User: The target is a putative secreted protein from Flavobacteriales.

Target sequence: MAKNMLRYKLMREENEEYLDAANNNDLVEVADALGDMLYILCGTIIEHGLQHKIEEVFDEIQRSNMSKLGANGQPIYREDGKVLKGPNYFKPNIEAILEK

Starting antibody Fv, each chain numbered sequentially: VH: QVQLVQSGAEVKKPGASVKVSCKASGYLLFFDIISWVRQAPGQGIEWMGWIPLYGGITNYAQKVQGRVTMTTDRSTSTAYMDLRSLRSDDTAVYYCARQDVFIFNPDRPNSGFDVWGQGTTVTVSS VL: DVVMTQSPLSLPVTLGQPASISCRSSQSVLDSNGINFLNWFQQRPGQSPRRLIYKGSNRSSGVPDRFSGSGSGTDFTLKISRVEAEDVGFYYCMQNLHVPFTFGGGTKVEIK

This is the structural model for those sequences.
Amino acid sequence: MAKNMLRYKLMREENEEYLDAANNNDLVEVADALGDMLYILCGTIIEHGLQHKIEEVFDEIQRSNMSKLGANGQPIYREDGKVLKGPNYFKPNIEAILEK
Amino acid sequence: QVQLVQSGAEVKKPGASVKVSCKASGYLLFFDIISWVRQAPGQGIEWMGWIPLYGGITNYAQKVQGRVTMTTDRSTSTAYMDLRSLRSDDTAVYYCARQDVFIFNPDRPNSGFDVWGQGTTVTVSS
Amino acid sequence: DVVMTQSPLSLPVTLGQPASISCRSSQSVLDSNGINFLNWFQQRPGQSPRRLIYKGSNRSSGVPDRFSGSGSGTDFTLKISRVEAEDVGFYYCMQNLHVPFTFGGGTKVEIK
Repeated sequence: MAKNMLRYKLMREENEEYLDAANNNDLVEVADALGDMLYILCGTIIEHGLQHKIEEVFDEIQRSNMSKLGANGQPIYREDGKVLKGPNYFKPNIEAILEK
Repeated sequence: QVQLVQSGAEVKKPGASVKVSCKASGYLLFFDIISWVRQAPGQGIEWMGWIPLYGGITNYAQKVQGRVTMTTDRSTSTAYMDLRSLRSDDTAVYYCARQDVFIFNPDRPNSGFDVWGQGTTVTVSS
Repeated sequence: DVVMTQSPLSLPVTLGQPASISCRSSQSVLDSNGINFLNWFQQRPGQSPRRLIYKGSNRSSGVPDRFSGSGSGTDFTLKISRVEAEDVGFYYCMQNLHVPFTFGGGTKVEIK
């Protein structure tokens, strides 16, 4: 119960530090914040027992992300800049990877 | 800086197959798409298809669909183009080219064919 | 397939003078978001192509400002404001809105 909130708070705090560093154009502090976020992310992966599957999960997510592209290899954007799901989109099959 | 380095020249007989490699070096991009094009001697440039460097759905030009297979090897950052049932009119210089696509950043210009390989000459003759 | 027609096919130019190359597509290459999917490439003798212009008018990094692209929809122009000796070679337009991607036939630029 408290473990999930701790993982959330750690990431939230580091993301705030990233934003502050980015707004100040401080590349050193941007790199530090991004490095700390990566460290915290890896800890969260371990806490959920995903460390042996996360690379395959990422590859499947990337396959799905690239399926959002149109036939010409270009993204389709919503007015606010969010990428839309093109006609060839497929949802990542994470369940299959975790069941291996 | 991204570089695309292709495999060496090939001489083949009609009916054979050729597999050309295209290794990306200098910087790994998760979003890169590799297009393959060819240029016959003294001729213009013909697009053959594209494949995401880290795998996924390919798109082939209809003219070569059925004879071409494009693949990637993520561990070596290498794309491959395998063209089967070669004919003399497949004689050309084959190029790979990067299509830089940052799908989660609409403010960054998506580009096409900003980095090219050096070319691989494939000669098909009896 | 979208046909890309370049003119002229051969363009002899005098050093220091302007040069202009036309590209016309059989279908519009302007997408629903107002983006022109039209690119210009330079191929020097014995070399692979190099991108000069993308999305109709955007100059690629490292390309001299004497190169400019203009046009929209079906009619596009590449201009070289002052031709230099290093500009000799072939120039191609390409559309990447419609599959298959198609190239123009090329324009040979040479010093007269």

Model: All structures here are computer models, and the binding effects are predicted from them rather than measured.

User: I'd welcome your opinion on whether VH Phe30 to Met with VH Ile57 to Lys pushes affinity up or down. The starting model is too uncertain to say what either residue touches.

Model: Neither direction, the predictions suggest. The variant also lacks a reliable placement on the target, and the starting design remains the running best.

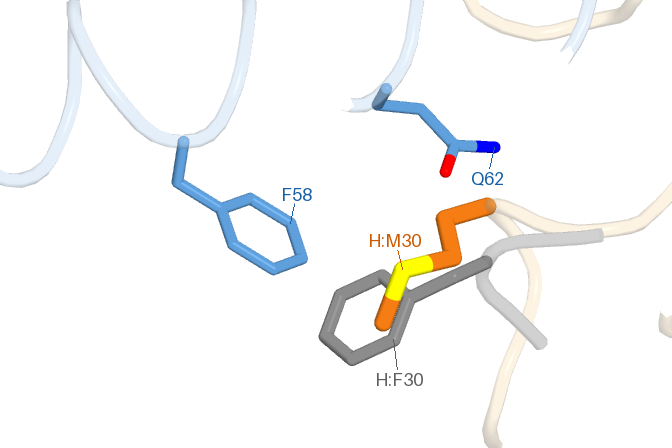
VH Phe30 to Met near target Phe58 and Gln62, with the old side chain gray, the new one orange and target residues blue. The close-ups each come from a single predicted structure, whose polar contacts are dashed; the text goes by what most predictions agree on, which may be fewer bonds.

User: Any binding benefit from VH Phe30 to Ile, Ile33 to Val and Asn110 to Gln?

Model: No predicted benefit, no harm. These replacements broadly preserve each position's chemistry, and the binding mode stays unresolved. They are dropped.

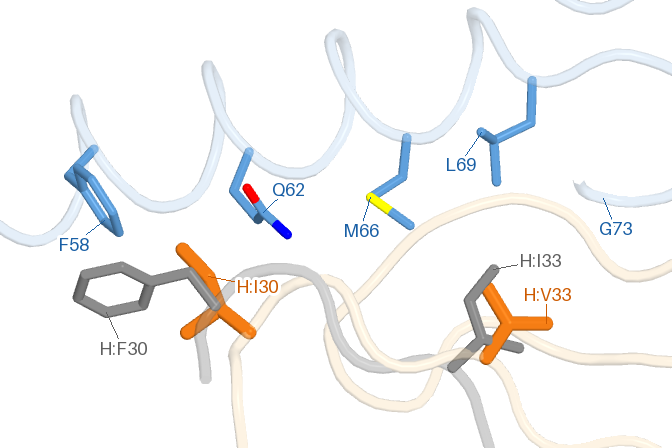
VH Phe30 to Ile and Ile33 to Val, with target Phe58, Gln62, Met66, Leu69 and Gly73.

User: Tell me what VH Asn59 to Leu with VL Phe101 to Ile does to affinity.

Model: It lowers predicted affinity, so neither is kept. A polar amide and an aromatic ring are lost, but the model is too unsettled to show which matters.

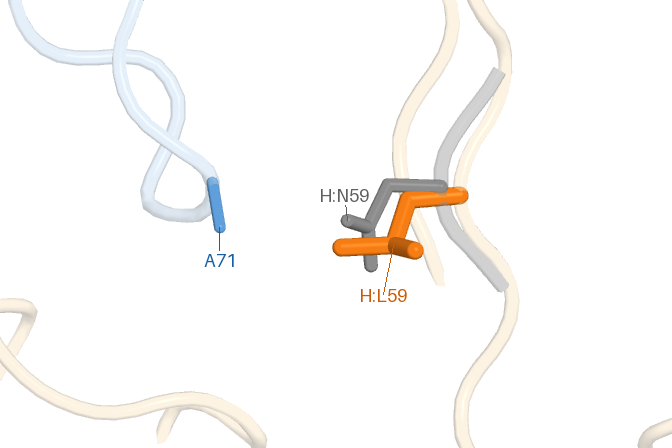
VH Asn59 to Leu beside target Ala71.

User: Should VH Ile33 to Leu with VH Asn110 to Ser be avoided?

Model: Not necessarily; the pair is predicted to be neutral. Position 33 stays hydrophobic and 110 polar, still without dependable contacts. The running best stands.

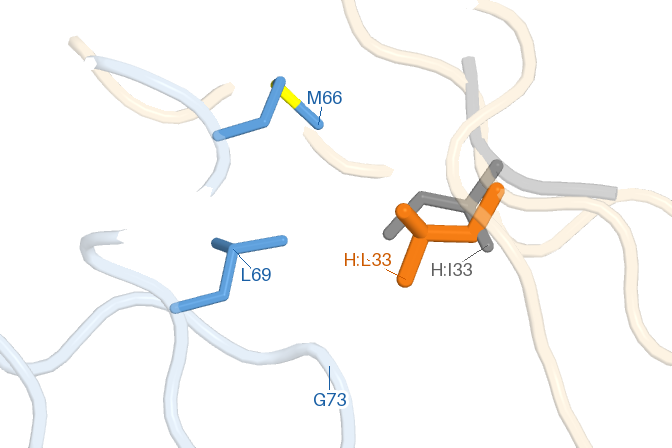
VH Ile33 to Leu near target Met66, Leu69 and Gly73.

User: How would VH Phe31 to Asn with VH Trp50 to Thr change the interaction?

Model: It likely wouldn't change the predicted strength. Asn31 hydrogen-bonds to target Gln62 and rests against Met66, while Thr50 finds no lasting partner. Neither is carried forward.

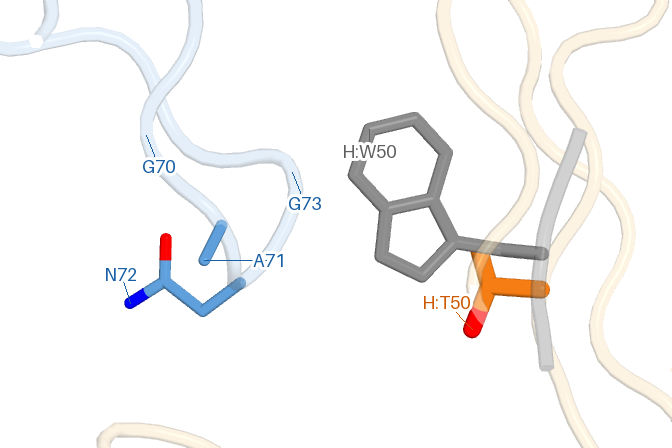
VH Trp50 to Thr beside target Gly70, Ala71, Asn72 and Gly73.

User: Do VH Pro106 to Asp, VL Leu97 to Asn and VL Val99 to His push affinity up or down?

Model: Down, in the prediction, and they are discarded. All three make the CDR3 loops more polar, but there are no trustworthy contacts to explain the decline.

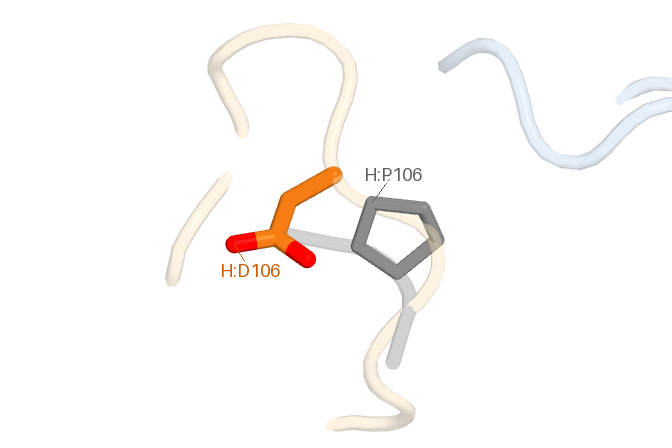
VH Pro106 to Asp, with the old binder overlaid on the new pose and no target residue close enough to draw.

User: Any benefit from VH Ile33 to Asn, VH Phe104 to Asn and VL Asn96 to Leu?

Model: None. The set is a predicted liability and is dropped. Losing two hydrophobic VH side chains may hurt, though the uncertain placement leaves that a guess.

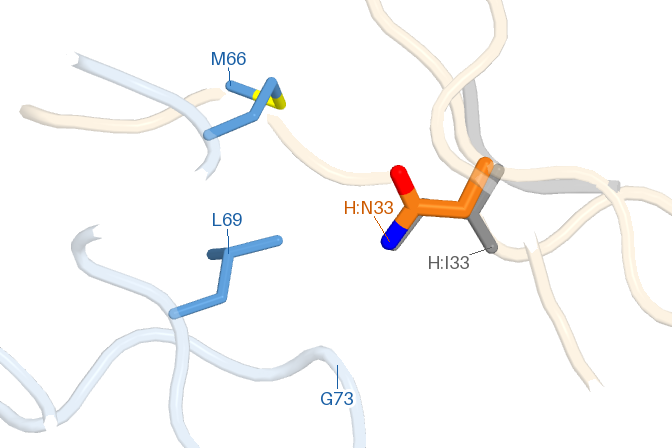
VH Ile33 to Asn near target Met66, Leu69 and Gly73.

User: Tell me what VH Phe30 to Ile with VH Gly56 to Asp does to affinity. Neither original residue has an established partner.

Model: It raises predicted affinity, giving a new running best with a defined position on the target. Ile30 leans on target Phe58, and its backbone hydrogen-bonds to Gln62. Asp56 forms a salt bridge with target Arg63. Hydrophobic packing and charge pairing plausibly anchor the binder along this helix. Ile30 brought no gain earlier with other partners, which hints at Asp56 without isolating it.

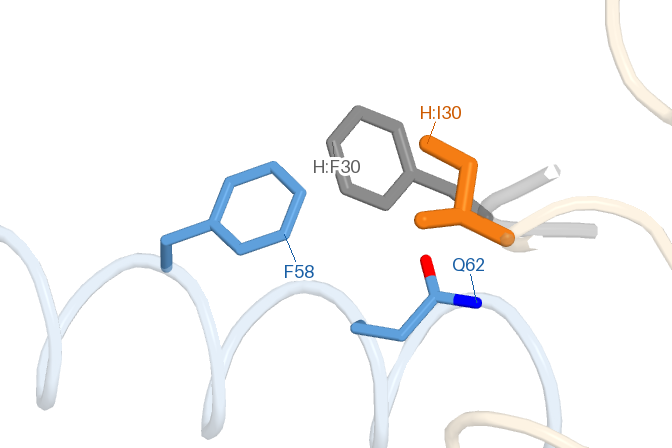
VH Phe30 to Ile beside target Phe58 and Gln62.

User: Should VH Asp32 to Ser, Gln99 to Met and Ile103 to Leu, plus VL Asn96 to Gly, be avoided? Asp32 has no regular partner. Gln99 hydrogen-bonds to the target backbone at Asn72 and Gly73, Ile103 contacts Asn65, Met66 and Pro75, and the backbone of VL Asn96 bonds to Asn72.

Model: No, they boost predicted binding, and all four enter the running best. Leu103 keeps those contacts, reaches target Val83 and adds a backbone hydrogen bond to Tyr77. Met99 lies against Gly73, VL Gly96 retains the backbone bond, and Ser32 remains unengaged. VH Val101 also meets target Pro75. A closer hydrophobic fit may outweigh the bonds lost with Gln99.

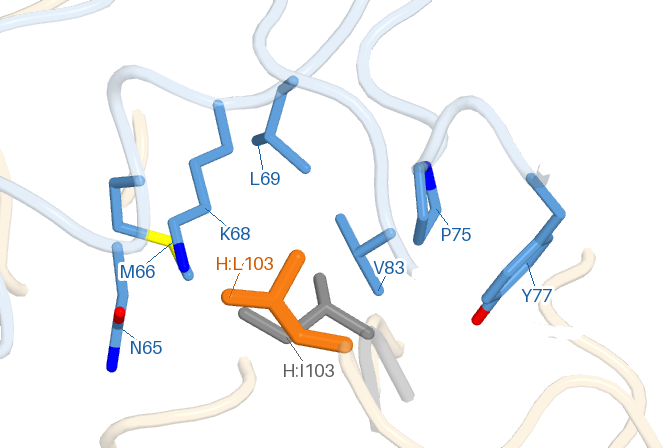
VH Ile103 to Leu among target Asn65, Met66, Pro75, Tyr77 and Val83.

User: How would VH Trp50 to Tyr with VH Asn110 to Leu change the interaction? Trp50 covers target Ala71, Asn72 and Gly73 and hydrogen-bonds to the Ala71 backbone. The backbone of Asn110 bonds to target Gln74.

Model: It would weaken it, according to the models, so both are dropped. Tyr50 covers the same residues and adds bonds to the target backbone at Gly70 and Gly73. However, Leu110 touches Gln74 without the hydrogen bond, and VH Ile33 loses target Leu69. The extra bonds apparently don't compensate, though either replacement could be responsible.

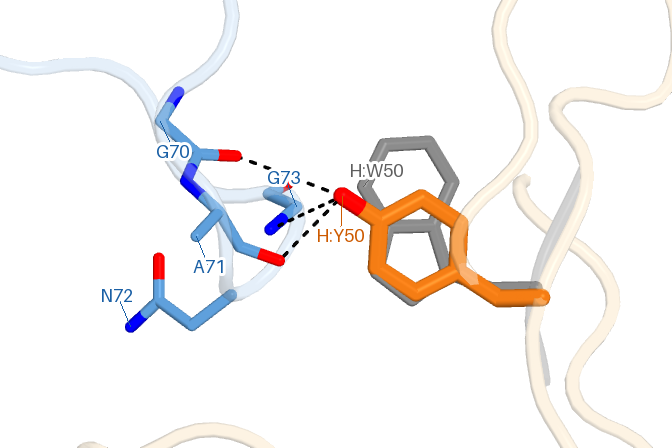
VH Trp50 to Tyr against target Gly70, Ala71, Asn72 and Gly73.

User: What's your opinion of VH Phe102 to Asp, Pro109 to Asn and Ser111 to Pro: affinity up or down? The Phe102 backbone hydrogen-bonds to target Tyr77, and the other two have no consistent contact.

Model: Up, as modelled, and this becomes the running best. Asp102 only grazes Tyr77, but Asn109 now hydrogen-bonds to it and Pro111 settles against target Gln74. VH Ile57 picks up target Met66 and Phe90. Meanwhile, the Asp56 salt bridge disappears, Ile33 loses target Leu69, and Leu103 loses Met66. Moving the prolines may reshape CDR-H3 to suit the target loop, enough to offset those losses.

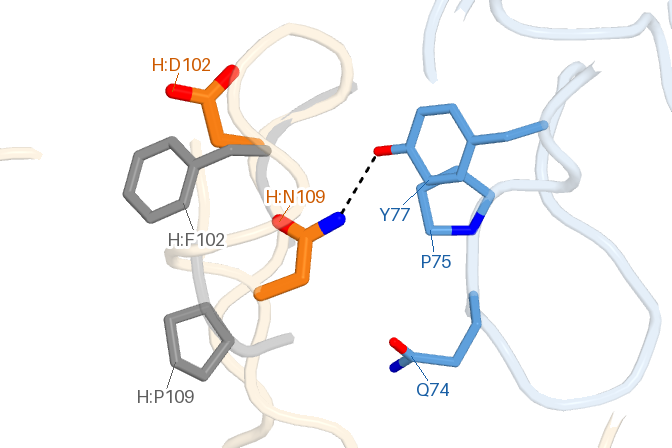
VH Pro109 to Asn and Phe102 to Asp near target Gln74, Pro75 and Tyr77.

User: Any binding benefit from VH Leu28 to Phe with VH Ile57 to Leu? Leu28 makes no sustained contact, while Ile57 sits against target Met66, Ser67 and Phe90.

Model: Yes, a predicted benefit, and both join the running best. Phe28 is likewise unengaged, and Leu57 trades its partners for target Asn88. Ile33 regains target Leu69, and the Asp56 salt bridge to Arg63 returns. The gain may therefore be indirect, through better seating of neighboring residues.

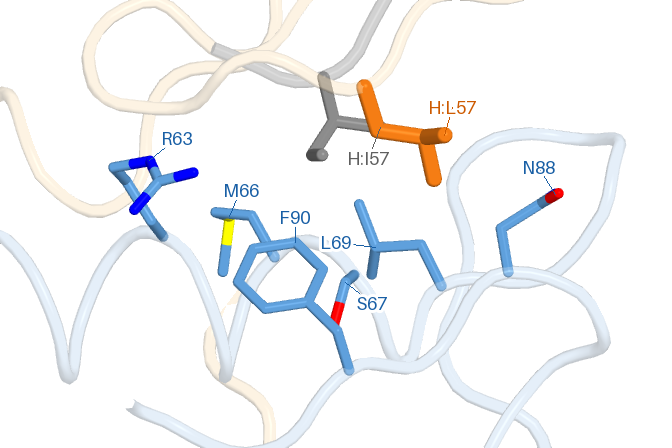
VH Ile57 to Leu near target Arg63, Met66, Ser67, Asn88 and Phe90.

User: Tell me what VH Ile30 to Pro with VH Leu103 to Pro does to affinity. Ile30 touches target Phe58 and Leu103 touches Asn65 and Pro75, while their backbones bond to Gln62 and Tyr77, respectively.

Model: It lowers predicted affinity sharply, and the running best stays. Pro30 keeps the Gln62 bond but loses Phe58. Pro103 merely brushes Pro75, Tyr77 and Val83, and VH Trp50 loses target Leu69. Proline has a short reach and no backbone NH, which could explain the lost packing and the missing Tyr77 bond.

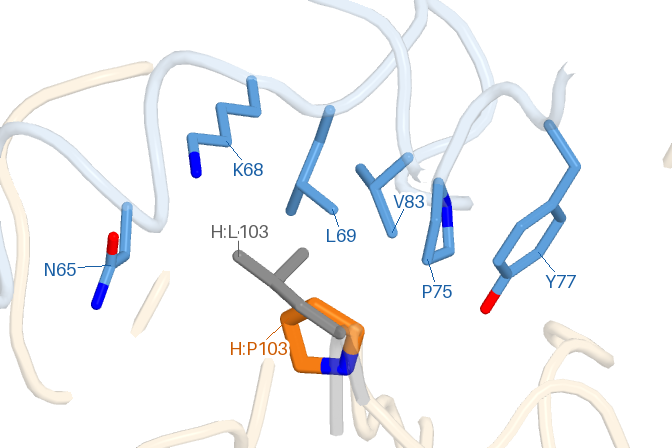
VH Leu103 to Pro near target Asn65, Pro75, Tyr77 and Val83.

User: Should VH Ile30 to Met with VH Pro52 to Ala be avoided? Ile30 contacts target Phe58 and Gln62, and Pro52 rests on Met66.

Model: Yes, predicted binding drops steeply, so neither is kept. Met30 preserves the old contacts and adds packing against Gln62, but Ala52 loses hold of Met66. VH Trp50 also loses target Leu69, and VH Tyr54 its backbone bond to Gln62. I suspect Pro52 braces CDR-H2, although no variant tests it alone.

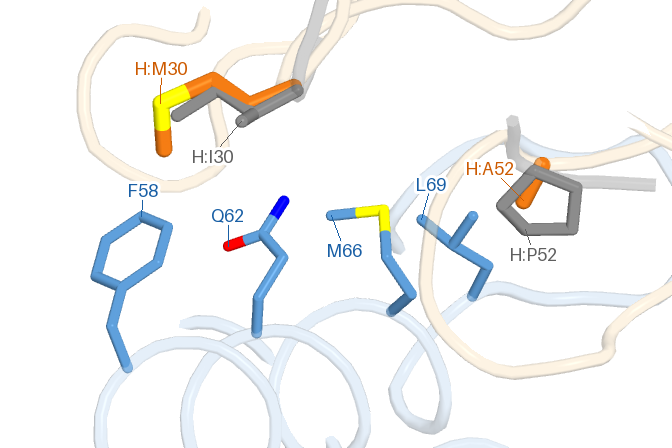
VH Ile30 to Met and Pro52 to Ala, with target Phe58, Gln62, Met66 and Leu69.

User: How would VH Ile33 to Asp with VH Asp102 to Glu change the interaction? Ile33 lies against target Leu69 and Gly73, while Asp102 just skims Tyr77.

Model: It would greatly weaken the predicted interaction, and both are dropped. Asp33 scarcely reaches Leu69 and Gly73, and Glu102 stays marginal. Ile30 gains packing with target Gln62 and Asn109 with Pro75, but Tyr54 loses its Gln62 bond. A charge facing a nonpolar patch is the likelier cause. That fits the earlier variants, where Val33 and Leu33 appeared in neutral sets and Asn33 in a weaker one.

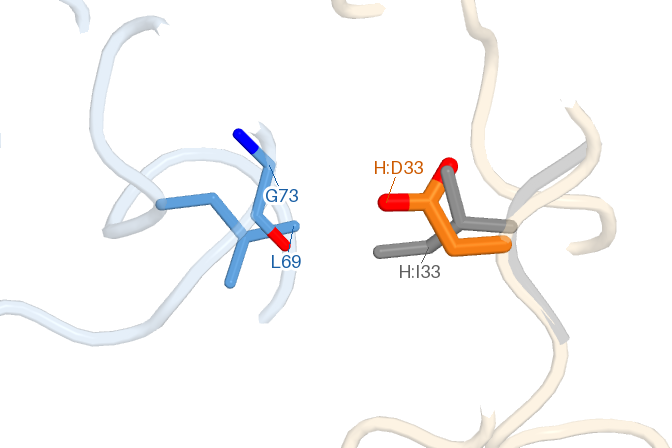
VH Ile33 to Asp beside target Leu69 and Gly73.

User: Which design is best overall, and what does this target want?

Model: The best is the variant that added VH Phe28 and Leu57. Its predicted binding is far stronger than the start's, with moderate confidence in the interface.

Final sequence: VH: QVQLVQSGAEVKKPGASVKVSCKASGYFLIFSIISWVRQAPGQGIEWMGWIPLYGDLTNYAQKVQGRVTMTTDRSTSTAYMDLRSLRSDDTAVYYCARMDVDLFNPDRNNPGFDVWGQGTTVTVSS VL: DVVMTQSPLSLPVTLGQPASISCRSSQSVLDSNGINFLNWFQQRPGQSPRRLIYKGSNRSSGVPDRFSGSGSGTDFTLKISRVEAEDVGFYYCMQGLHVPFTFGGGTKVEIK

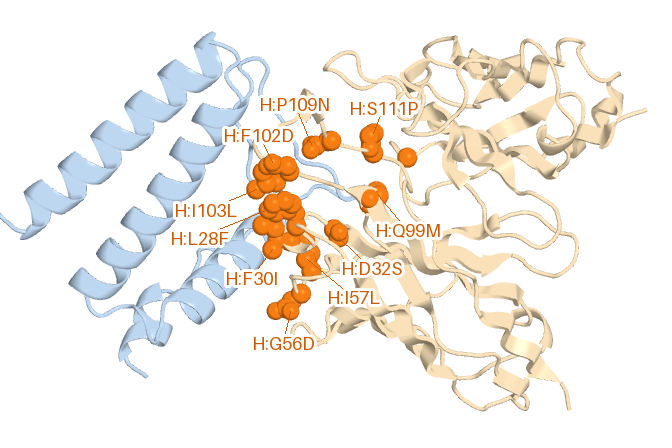
The final complex, with the target pale blue, the binder pale orange and side chains that differ from the start as orange spheres.

Along the target helix, the predictions favor hydrophobic VH Ile30 against Phe58, Pro52 against Met66 and acidic Asp56 opposite Arg63. The backbones of VH Ile30 and Tyr54 hydrogen-bond to target Gln62.

On the following target loop, they favor aliphatic VH Ile33 at Leu69 and Gly73, with the broad ring of Trp50 spanning Leu69 and Ala71 to Gly73. VH Asn59 offers an amide to the Ala71 backbone, while VL Gly96, Val99 and Phe101 surround target Asn72. In CDR-H3, nonpolar Val101 and Leu103 cover target Pro75, Pro111 meets Gln74, and polar Asn109 and the Leu103 backbone bond to Tyr77.

The predictions argue against charge at VH 33, prolines at VH 30 and 103, trimming VH Pro52, and pairing VH Tyr50 with Leu110. Because replacements always came in groups, each single-position preference remains an inference.